Scientist: The surface this binder covers is a patch of strands and neighbouring loops on HisH, a subunit of imidazole glycerol phosphate synthase from unclassified Gammaproteobacteria. The binder is a helical miniprotein of 64 residues.

Target: MIGVVDYGGANHASVVNAVDNLGFDYFISDNKKSLDDAEKIILPGVGAAPNVMQQLQNKGLDTYLKLTGKPILGICIGMQIMYETSSEGNTDGLSIFDGKVKKFEPRTDKPVPHMGWNEVRFDKTYSDLNGYYYFANSYYADVSEQTTAISSYGDKFSAMTSIKNFTGVQFHPEKSGSLGYQFLQRFLSA

Starting binder: MSLIEEFIDLYENSKEFRELFDRGLKSFLYMLKKHPNIIPPSLIDFSIEDIIEMTIEVYKTEYL

The two are predicted to dock like this:
């Protein structure tokens, strides 16, 4: 049973369709007690940092997610709120990952937001999943010791960051075709 | 409002939306040309709908 966190008013359709198509039962909830019944938790990639953090705090999920010990996958904004801070709305995050989320600097052929398919290169654990994934982000985190996959958009950035039971991905695996589904399968089956 | 109806409304009435969608679509088409097996032909329609959905979500977050 996979718990998908509800940030309030967010559209979760793509991620729950992917989970369902992969053969996993799921539920959507904003409640700690319900989420405690899940085997794994997904933080979906919809919303802006200050709004997502406000919703988590209002429901006590900020504390719950940090302490639960369950495997957690954060997608796009779900990854970024695991960092210490984000320049999006000058937001304090969950401080699970080291570092800060900041906005891309626009360049002549690198407009912001970073929108489209881009290459992701994973560390040896996931290197068989190297390939192209769908991105739609204006903000990013620098490569760090916790980075487990790298992408580039003018600068290199962390495409995947991992520590303990927490995994964050900047790309949208639920929108990245066969390779994205293989990534999700690996997380959900682990 | 259906996904297609919302897309048409935004595409016809917002320059910013058109530019954002065209960017995503060009990236998708370029990737298919360079890597024709990365998305099977049977999934192309779903990938286009995903581009539409994400463009709408990004537009609402960044411009509204």
């Amino acid at each position: 049973m996979i718990g998908v966190v509800d940030y309030g008013g967010a559209n979760h359709a793509s991620v729950v369709n992917a989970v369902d198509n992969l053969g996993f039962d799921y539920f959507i909830s904003d409640n700690k007690k319900s989420l405690d019944d899940a085997e794994k938790i997904i933080l979906p990639g919809v919303g802006a940092a200050p709004n997502v953090m406000q919703q988590l705090q209002n429901k006590g999920l900020d504390t719950y997610l940090k302490l639960t010990g369950k495997p957690i996958l954060g997608i796009c904004i779900g990854m970024q709120i695991m960092y210490e801070t984000s320049s999006e709305g000058n937001t304090d995050g969950l401080s699970i990952f080291d570092g800060k989320v900041k906005k891309f600097e626009p360049r002549t052929d690198k407009p912001v937001p970073h929108m489209g398919w881009n290459e992701v290169r994973f560390d040896k654990t996931y290197s068989d999943l190297n390939g192209y994934y769908y991105f739609a982000n204006s903000y990013y985190a620098d490569v760090s010791e916790q980075t487990t996959a790298i992408s580039s958009y003018g600068d290199k950035f962390s495409a995947m960051t991992s520590i303990k039971n927490f995994t964050g991905v900047q790309f949208h695996p639920e929108k990245s075709g066969s390779l994205g589904y293989q990534f999700l399968q690996r997380f959900l089956s682990a | 409002m259906s996904l297609i109806e919302e897309f048409i409304d935004l595409y016809e009435n917002s320059k910013e939306f058109r530019e954002l969608f065209d960017r995503g679509l060009k990236s998708f088409l370029y990737m298919l040309k360079k890597h024709p097996n990365i998305i099977p032909p049977s999934l192309i329609d779903f990938s286009i709908e995903d581009i539409i959905e994400m463009t709408i979500e990004v537009y609402k977050t960044e411009y509204l």

Colleague: All the structures and outcomes we discuss are computed predictions, with no assay behind them. At the start, the binder's second and third helices and the loop between them lie across the target's Pro113, Met115, Trp117, Tyr132, Tyr134 and Lys175. Each mutant carries substitutions in the binder and is compared with the template, the best design so far.

Scientist: What does E57K do?

Colleague: It is predicted to be tolerated. Glu57, in the third helix, only grazes the target's Asn11 and Val46, and lysine just brushes Asn11. With so little contact, reversing the charge probably has little to disturb. The template stays.

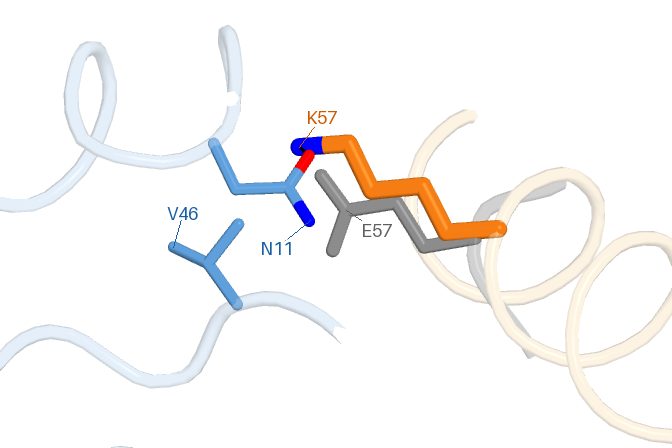
E57K beside the target's Asn11 and Val46, with the old side chain gray, the new one orange and target residues blue. These views use one predicted model apiece and draw its polar contacts as dashes; a bond that most other predictions lack is treated as absent in the text.

Scientist: And V58T, next along that helix?

Colleague: The modelled interaction is essentially unchanged, so valine stays. Threonine has much the same branched shape and rests against the same target residues, Pro113 and Met115. The binder's Met54 loses touch with the target's Ala136, at no evident cost.

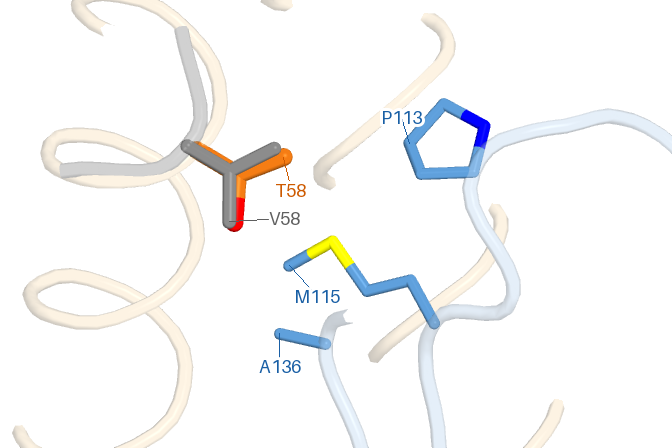
V58T with the target's Pro113, Met115 and Ala136.

Scientist: How does G24L fare?

Colleague: It is predicted to be advantageous. Gly24, in the second helix, hardly reaches the target's Met115, whereas leucine nestles against Met115, Trp117 and Tyr134. It probably fills a hydrophobic space that glycine leaves empty. Elsewhere, the binder's Glu53 gives up its polar contacts, and Glu57 takes over its salt bridge to the target's Lys175. This mutant becomes the template.

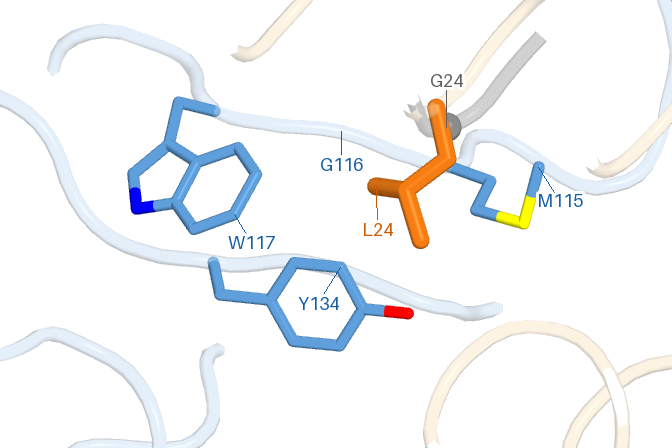
G24L among the target's Met115, Gly116, Trp117 and Tyr134.

Scientist: What about E57Y+E62R?

Colleague: The pair is predicted to be severely damaging, and the binder has no reliable placement. In the template, these third-helix glutamates both reach the target: Glu57 pairs with Lys175, while Glu62 touches Pro113 and hydrogen-bonds to Ser138. Losing those contacts or adding bulk could be responsible, but I can't separate the substitutions. Neither is kept.

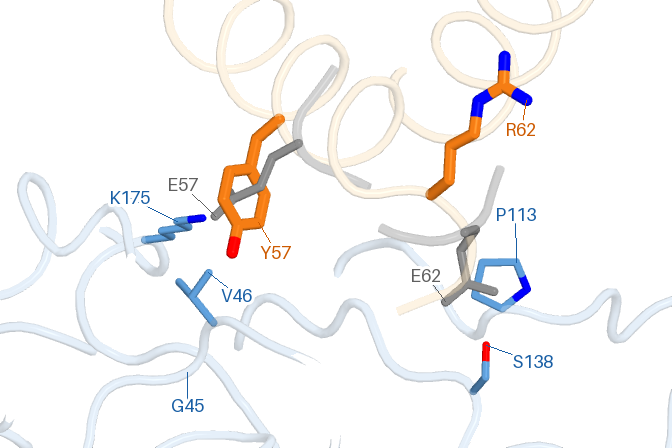
E57Y+E62R with the target's Gly45, Val46, Pro113, Ser138 and Lys175.

Scientist: What happens with F28K?

Colleague: The modelled interaction gets weaker. Phe28, in the second helix, lies against the target's Trp117. Lysine still reaches that ring, but a flexible, charged chain is probably a poorer partner than a flat aromatic face. New contacts from the binder's Asp45 to the target's Gly177 and Ser178 don't make up the difference.

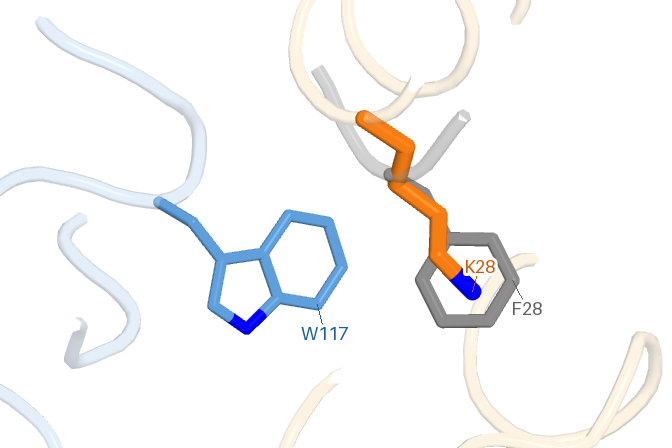
F28K next to the target's Trp117.

Scientist: Back at position 57, what does E57V give?

Colleague: This substitution is predicted to be tolerated, though it isn't adopted. The salt bridge to the target's Lys175 disappears, and valine makes no lasting contact in its place. The bridge therefore seems dispensable here, and its loss alone is unlikely to explain E57Y+E62R.

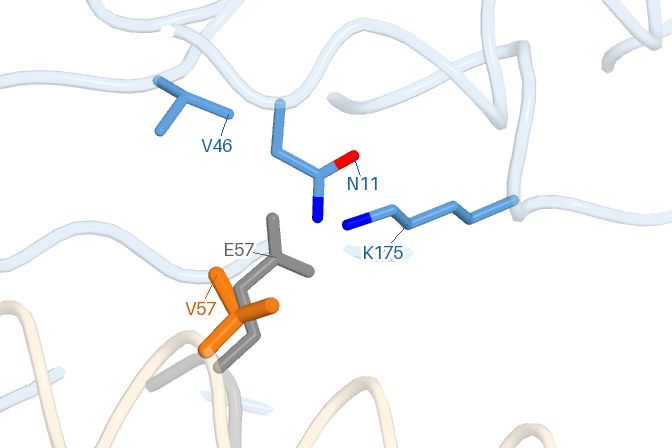
E57V with the target's Asn11, Val46 and Lys175.

Scientist: And F28D?

Colleague: Aspartate is predicted to be damaging. It hydrogen-bonds to the target's Trp117 instead of covering it, the binder shifts, and its Leu24 and Ile51 both come away from that ring. Since either charge does worse at 28, I infer that the position needs a broad nonpolar surface. Phe28 stays.

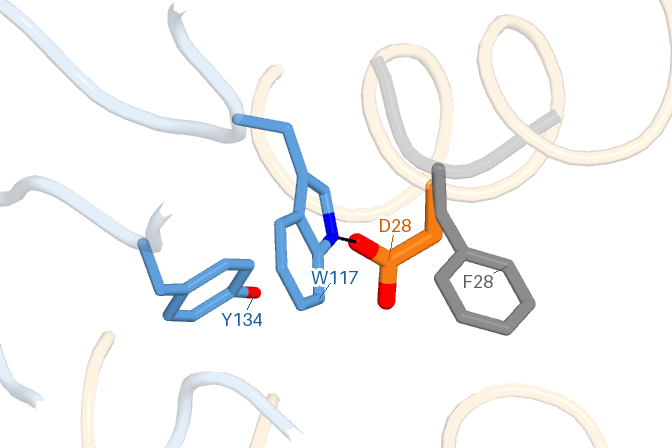
F28D with the target's Trp117 and Tyr134.

Scientist: What is the effect of H35L?

Colleague: The modelled interaction holds about level, and the template is unchanged. His35, in the loop after the second helix, leans on the target's Tyr132, while leucine finds no stable partner. That contact apparently contributes little.

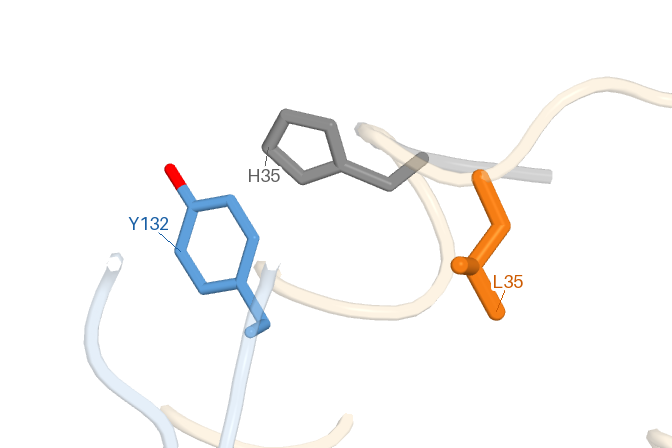
H35L beside the target's Tyr132.

Scientist: Further along the loop, what about F46Q?

Colleague: It is predicted to be tolerated, but isn't carried forward. Phe46 lies against the target's Trp117, Lys175, Ser176 and Gly177, whereas glutamine only skims the target's Ser14 and Asn17. The binder moves: its Leu24 and Ile51 leave Trp117, its Ile38 arrives there, and its loop backbone hydrogen-bonds to the target's Ser178. The new arrangement may compensate for the old, so a level outcome needn't mean Phe46 is idle.

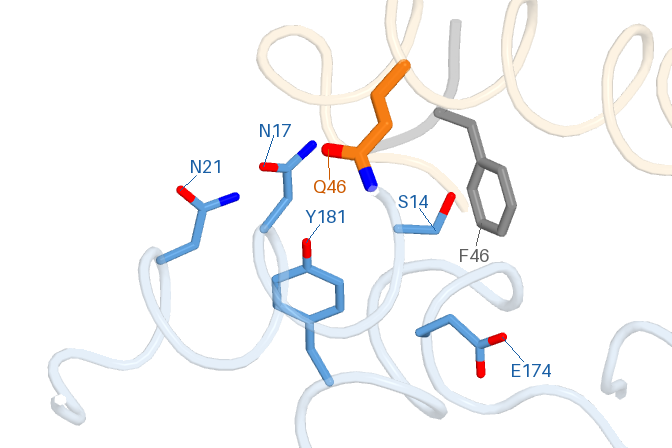
F46Q, with the old binder laid onto the new pose, near the target's Ser14, Asn17, Asn21, Glu174 and Tyr181.

Scientist: How does F46Y+E57R compare?

Colleague: Together they make the modelled interaction weaker, and both are dropped. Tyrosine keeps most of phenylalanine's packing and adds hydrogen bonds to the target's Trp117 and the backbone from Lys175 to Gly177. Arginine hydrogen-bonds to the target's Asn11, but replaces the salt bridge with a positive charge close to Lys175. Repulsion is plausible, although lysine at 57 is tolerated in the starting design. Burying tyrosine's hydroxyl could also cost something, so the cause remains open.

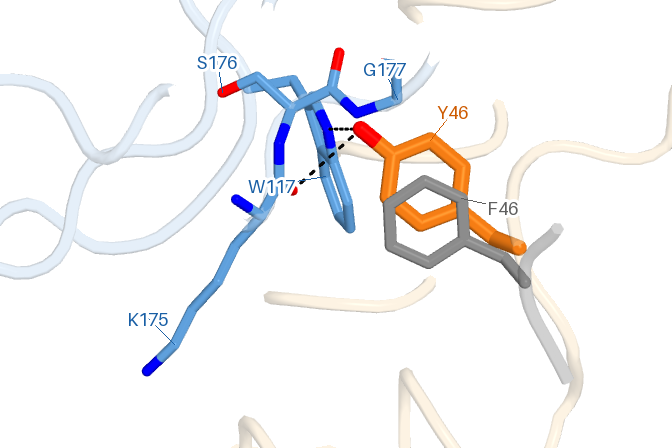
F46Y with the target's Trp117, Lys175, Ser176 and Gly177.

Scientist: What does M54F do?

Colleague: The modelled interaction gets stronger, making this the new template. Met54, in the third helix, touches the target's Trp117 and Tyr134. Phenylalanine keeps both and also reaches Lys175, so its rigid ring may fill the space better in this pose. The binder's Asp45 also gains contacts with the target's Gly177 and Ser178, while its Ile51 leaves Trp117.

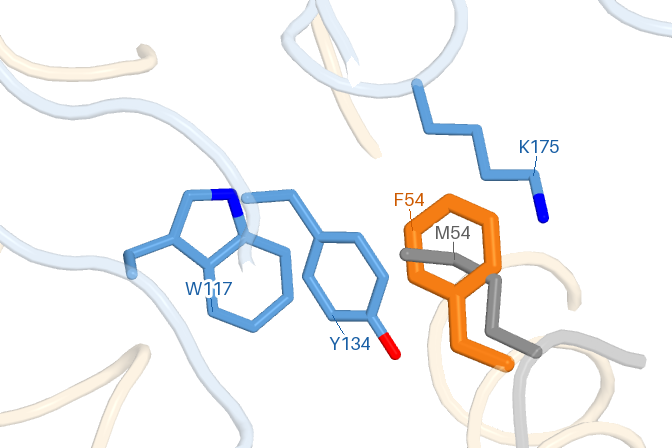
M54F among the target's Trp117, Tyr134 and Lys175.

Scientist: And S42Q, in the loop?

Colleague: That is predicted to be damaging, so serine stays. Neither side chain has a persistent contact with the target, and the binder's Asp45 merely loses its packing against the target's Ser178. The contacts don't really explain this result.

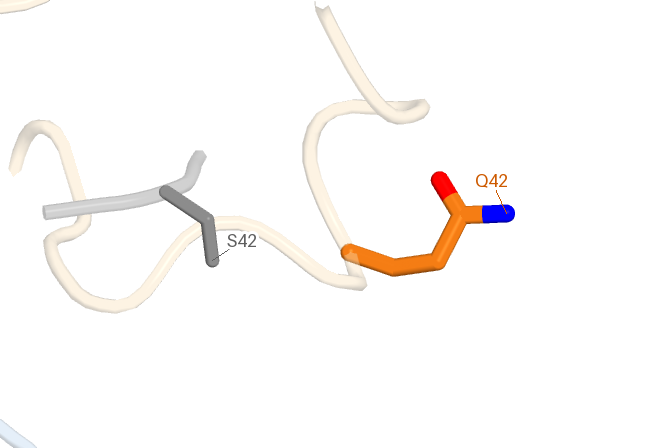
S42Q, with the old binder laid onto the new pose and no target residue close enough to be drawn.

Scientist: What comes of R23I+F54Q?

Colleague: The combination is predicted to be advantageous and becomes the template. In the second helix, Arg23 touches the target's Pro111 and Met115 and hydrogen-bonds to the Pro113 backbone; isoleucine keeps only Pro111. Glutamine at 54 gives up phenylalanine's contact with Trp117, stays against Tyr134 and Lys175, and adds a hydrogen bond to Tyr134.

The binder also resettles. Its Ser27 switches its hydrogen bond from the backbone of the target's Trp117 to that of Met115, and its Lys34 gains one to Tyr132. The benefit may come from this new fit, but this mutant alone can't credit either substitution.

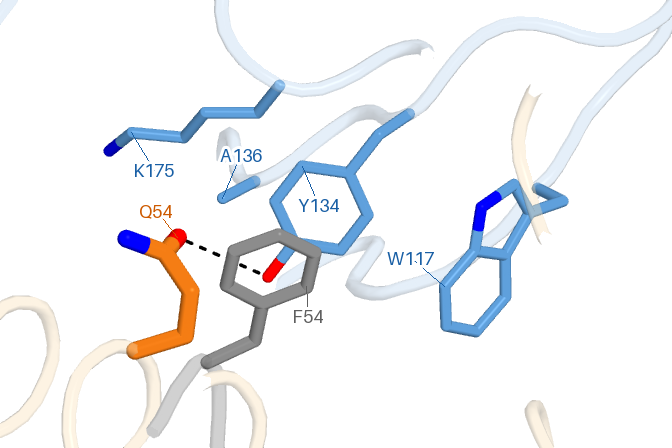
F54Q with the target's Trp117, Tyr134, Ala136 and Lys175.

Scientist: What about S27M+V58L?

Colleague: The modelled interaction gets far weaker, with no dependable pose, and the pair is discarded. Ser27 in the second helix hydrogen-bonds to the backbone of the target's Met115, and Val58 in the third rests on that same residue. Methionine lacks serine's hydroxyl, and both replacements are larger, so crowding is a reasonable guess. Either substitution could be responsible.

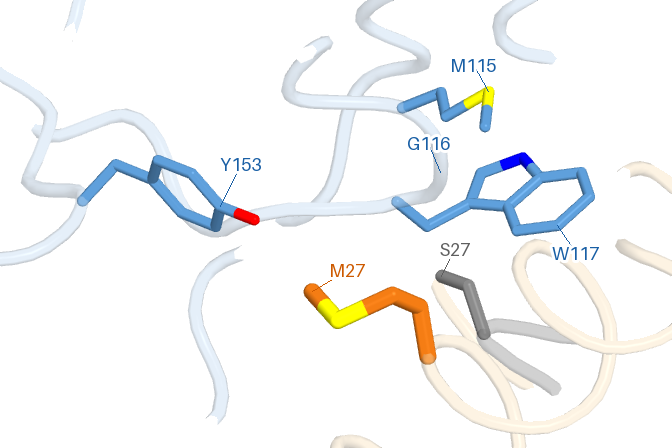
S27M with the target's Met115, Gly116, Trp117 and Tyr153.

Scientist: Suppose position 54 goes back, with Q54F?

Colleague: That is predicted to be very damaging. Phenylalanine regains the target's Trp117 but loses the hydrogen bond to Tyr134. The binder shifts, its Ser27 returns to the Trp117 backbone, and its loop loses contacts from Pro40 to Tyr132 and from Ser42 to Trp117.

This isolates position 54. With Arg23 present, the predictions prefer phenylalanine to methionine, but with Ile23 they strongly prefer glutamine to phenylalanine. I infer that Gln54 supports the resettled pose, and it stays. Whether Ile23 itself helps is still unclear.

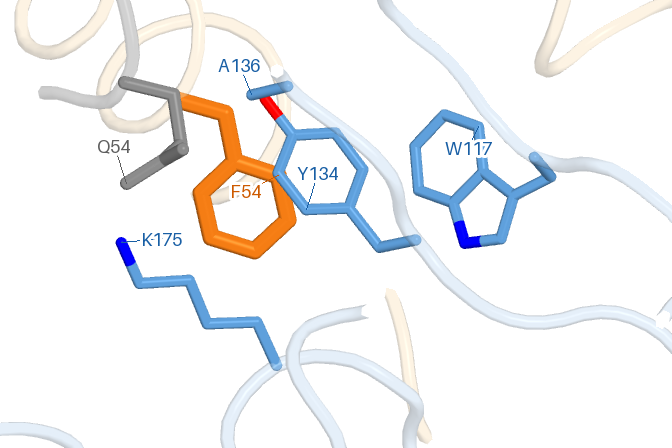
Q54F with the target's Trp117, Tyr134, Ala136 and Lys175.

Scientist: And S42Q on the present template?

Colleague: Here the modelled interaction gets much weaker, and serine is retained. Ser42 now sits in the interface: its backbone hydrogen-bonds to the target's Trp117, and it also bonds to the Tyr132 backbone and touches Ser176. Glutamine only lies against Trp117, while the binder's Leu24 and Phe28 lose that ring. The longer side chain probably can't fit where serine does, which would explain why the cost is greater than before the loop engages here.

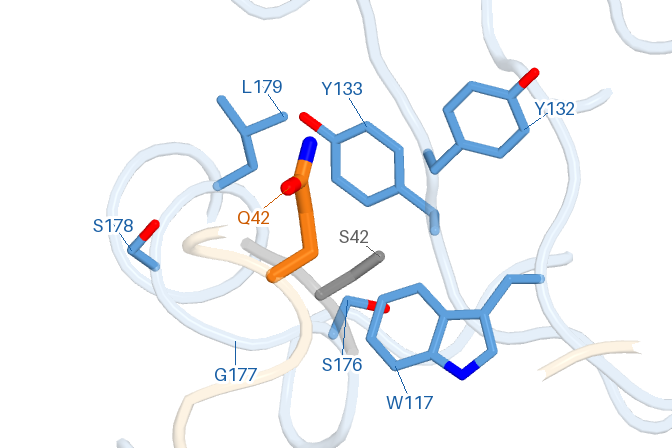
S42Q with the target's Trp117, Tyr132, Tyr133, Ser176, Gly177, Ser178 and Leu179.

Scientist: Which design is best overall?

Colleague: The one carrying R23I+G24L+M54Q relative to the start. Its predicted interaction is far stronger than the starting binder's, and its interface is modelled with confidence.

Final binder: MSLIEEFIDLYENSKEFRELFDILLKSFLYMLKKHPNIIPPSLIDFSIEDIIEQTIEVYKTEYL

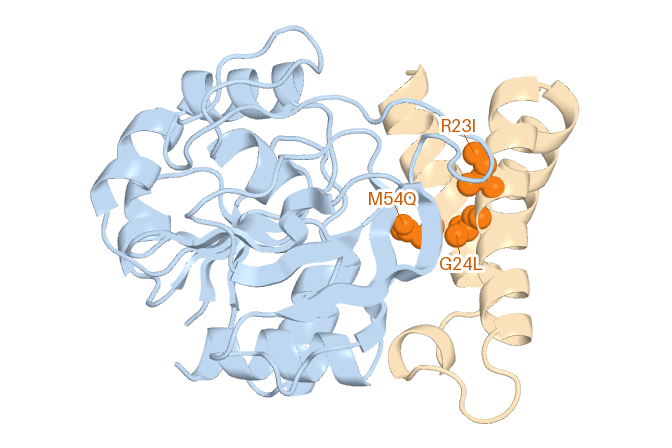
The whole final complex, with the target pale blue, the binder pale orange and side chains that differ from the start as orange spheres.

Scientist: So what does this target want from a binder?

Colleague: The predictions favor nonpolar cover over the target's Met115, Trp117 and Tyr134. In the binder, that means leucine rather than glycine at 24 and phenylalanine at 28, with Met31, Leu43 and Phe46 also gathered around Trp117.

Around that core they favor well-fitted polar residues: glutamine at 54, alongside Ile23, to hydrogen-bond to the target's Tyr134, and a small serine at 42 to meet the Tyr132 backbone. Binder positions 35 and 57 look more forgiving, and 58 accepts threonine as well as valine, at least in the templates where they are varied singly.

The predictions argue against a charge at 28, a longer side chain such as glutamine at 42, and phenylalanine at 54 alongside Ile23. They also disfavor enlarging 27 and 58 together, and the pairs E57Y+E62R and F46Y+E57R. Extra hydrogen bonds don't guarantee a stronger predicted interaction, and a side chain that suits one pose needs judging again once the binder shifts.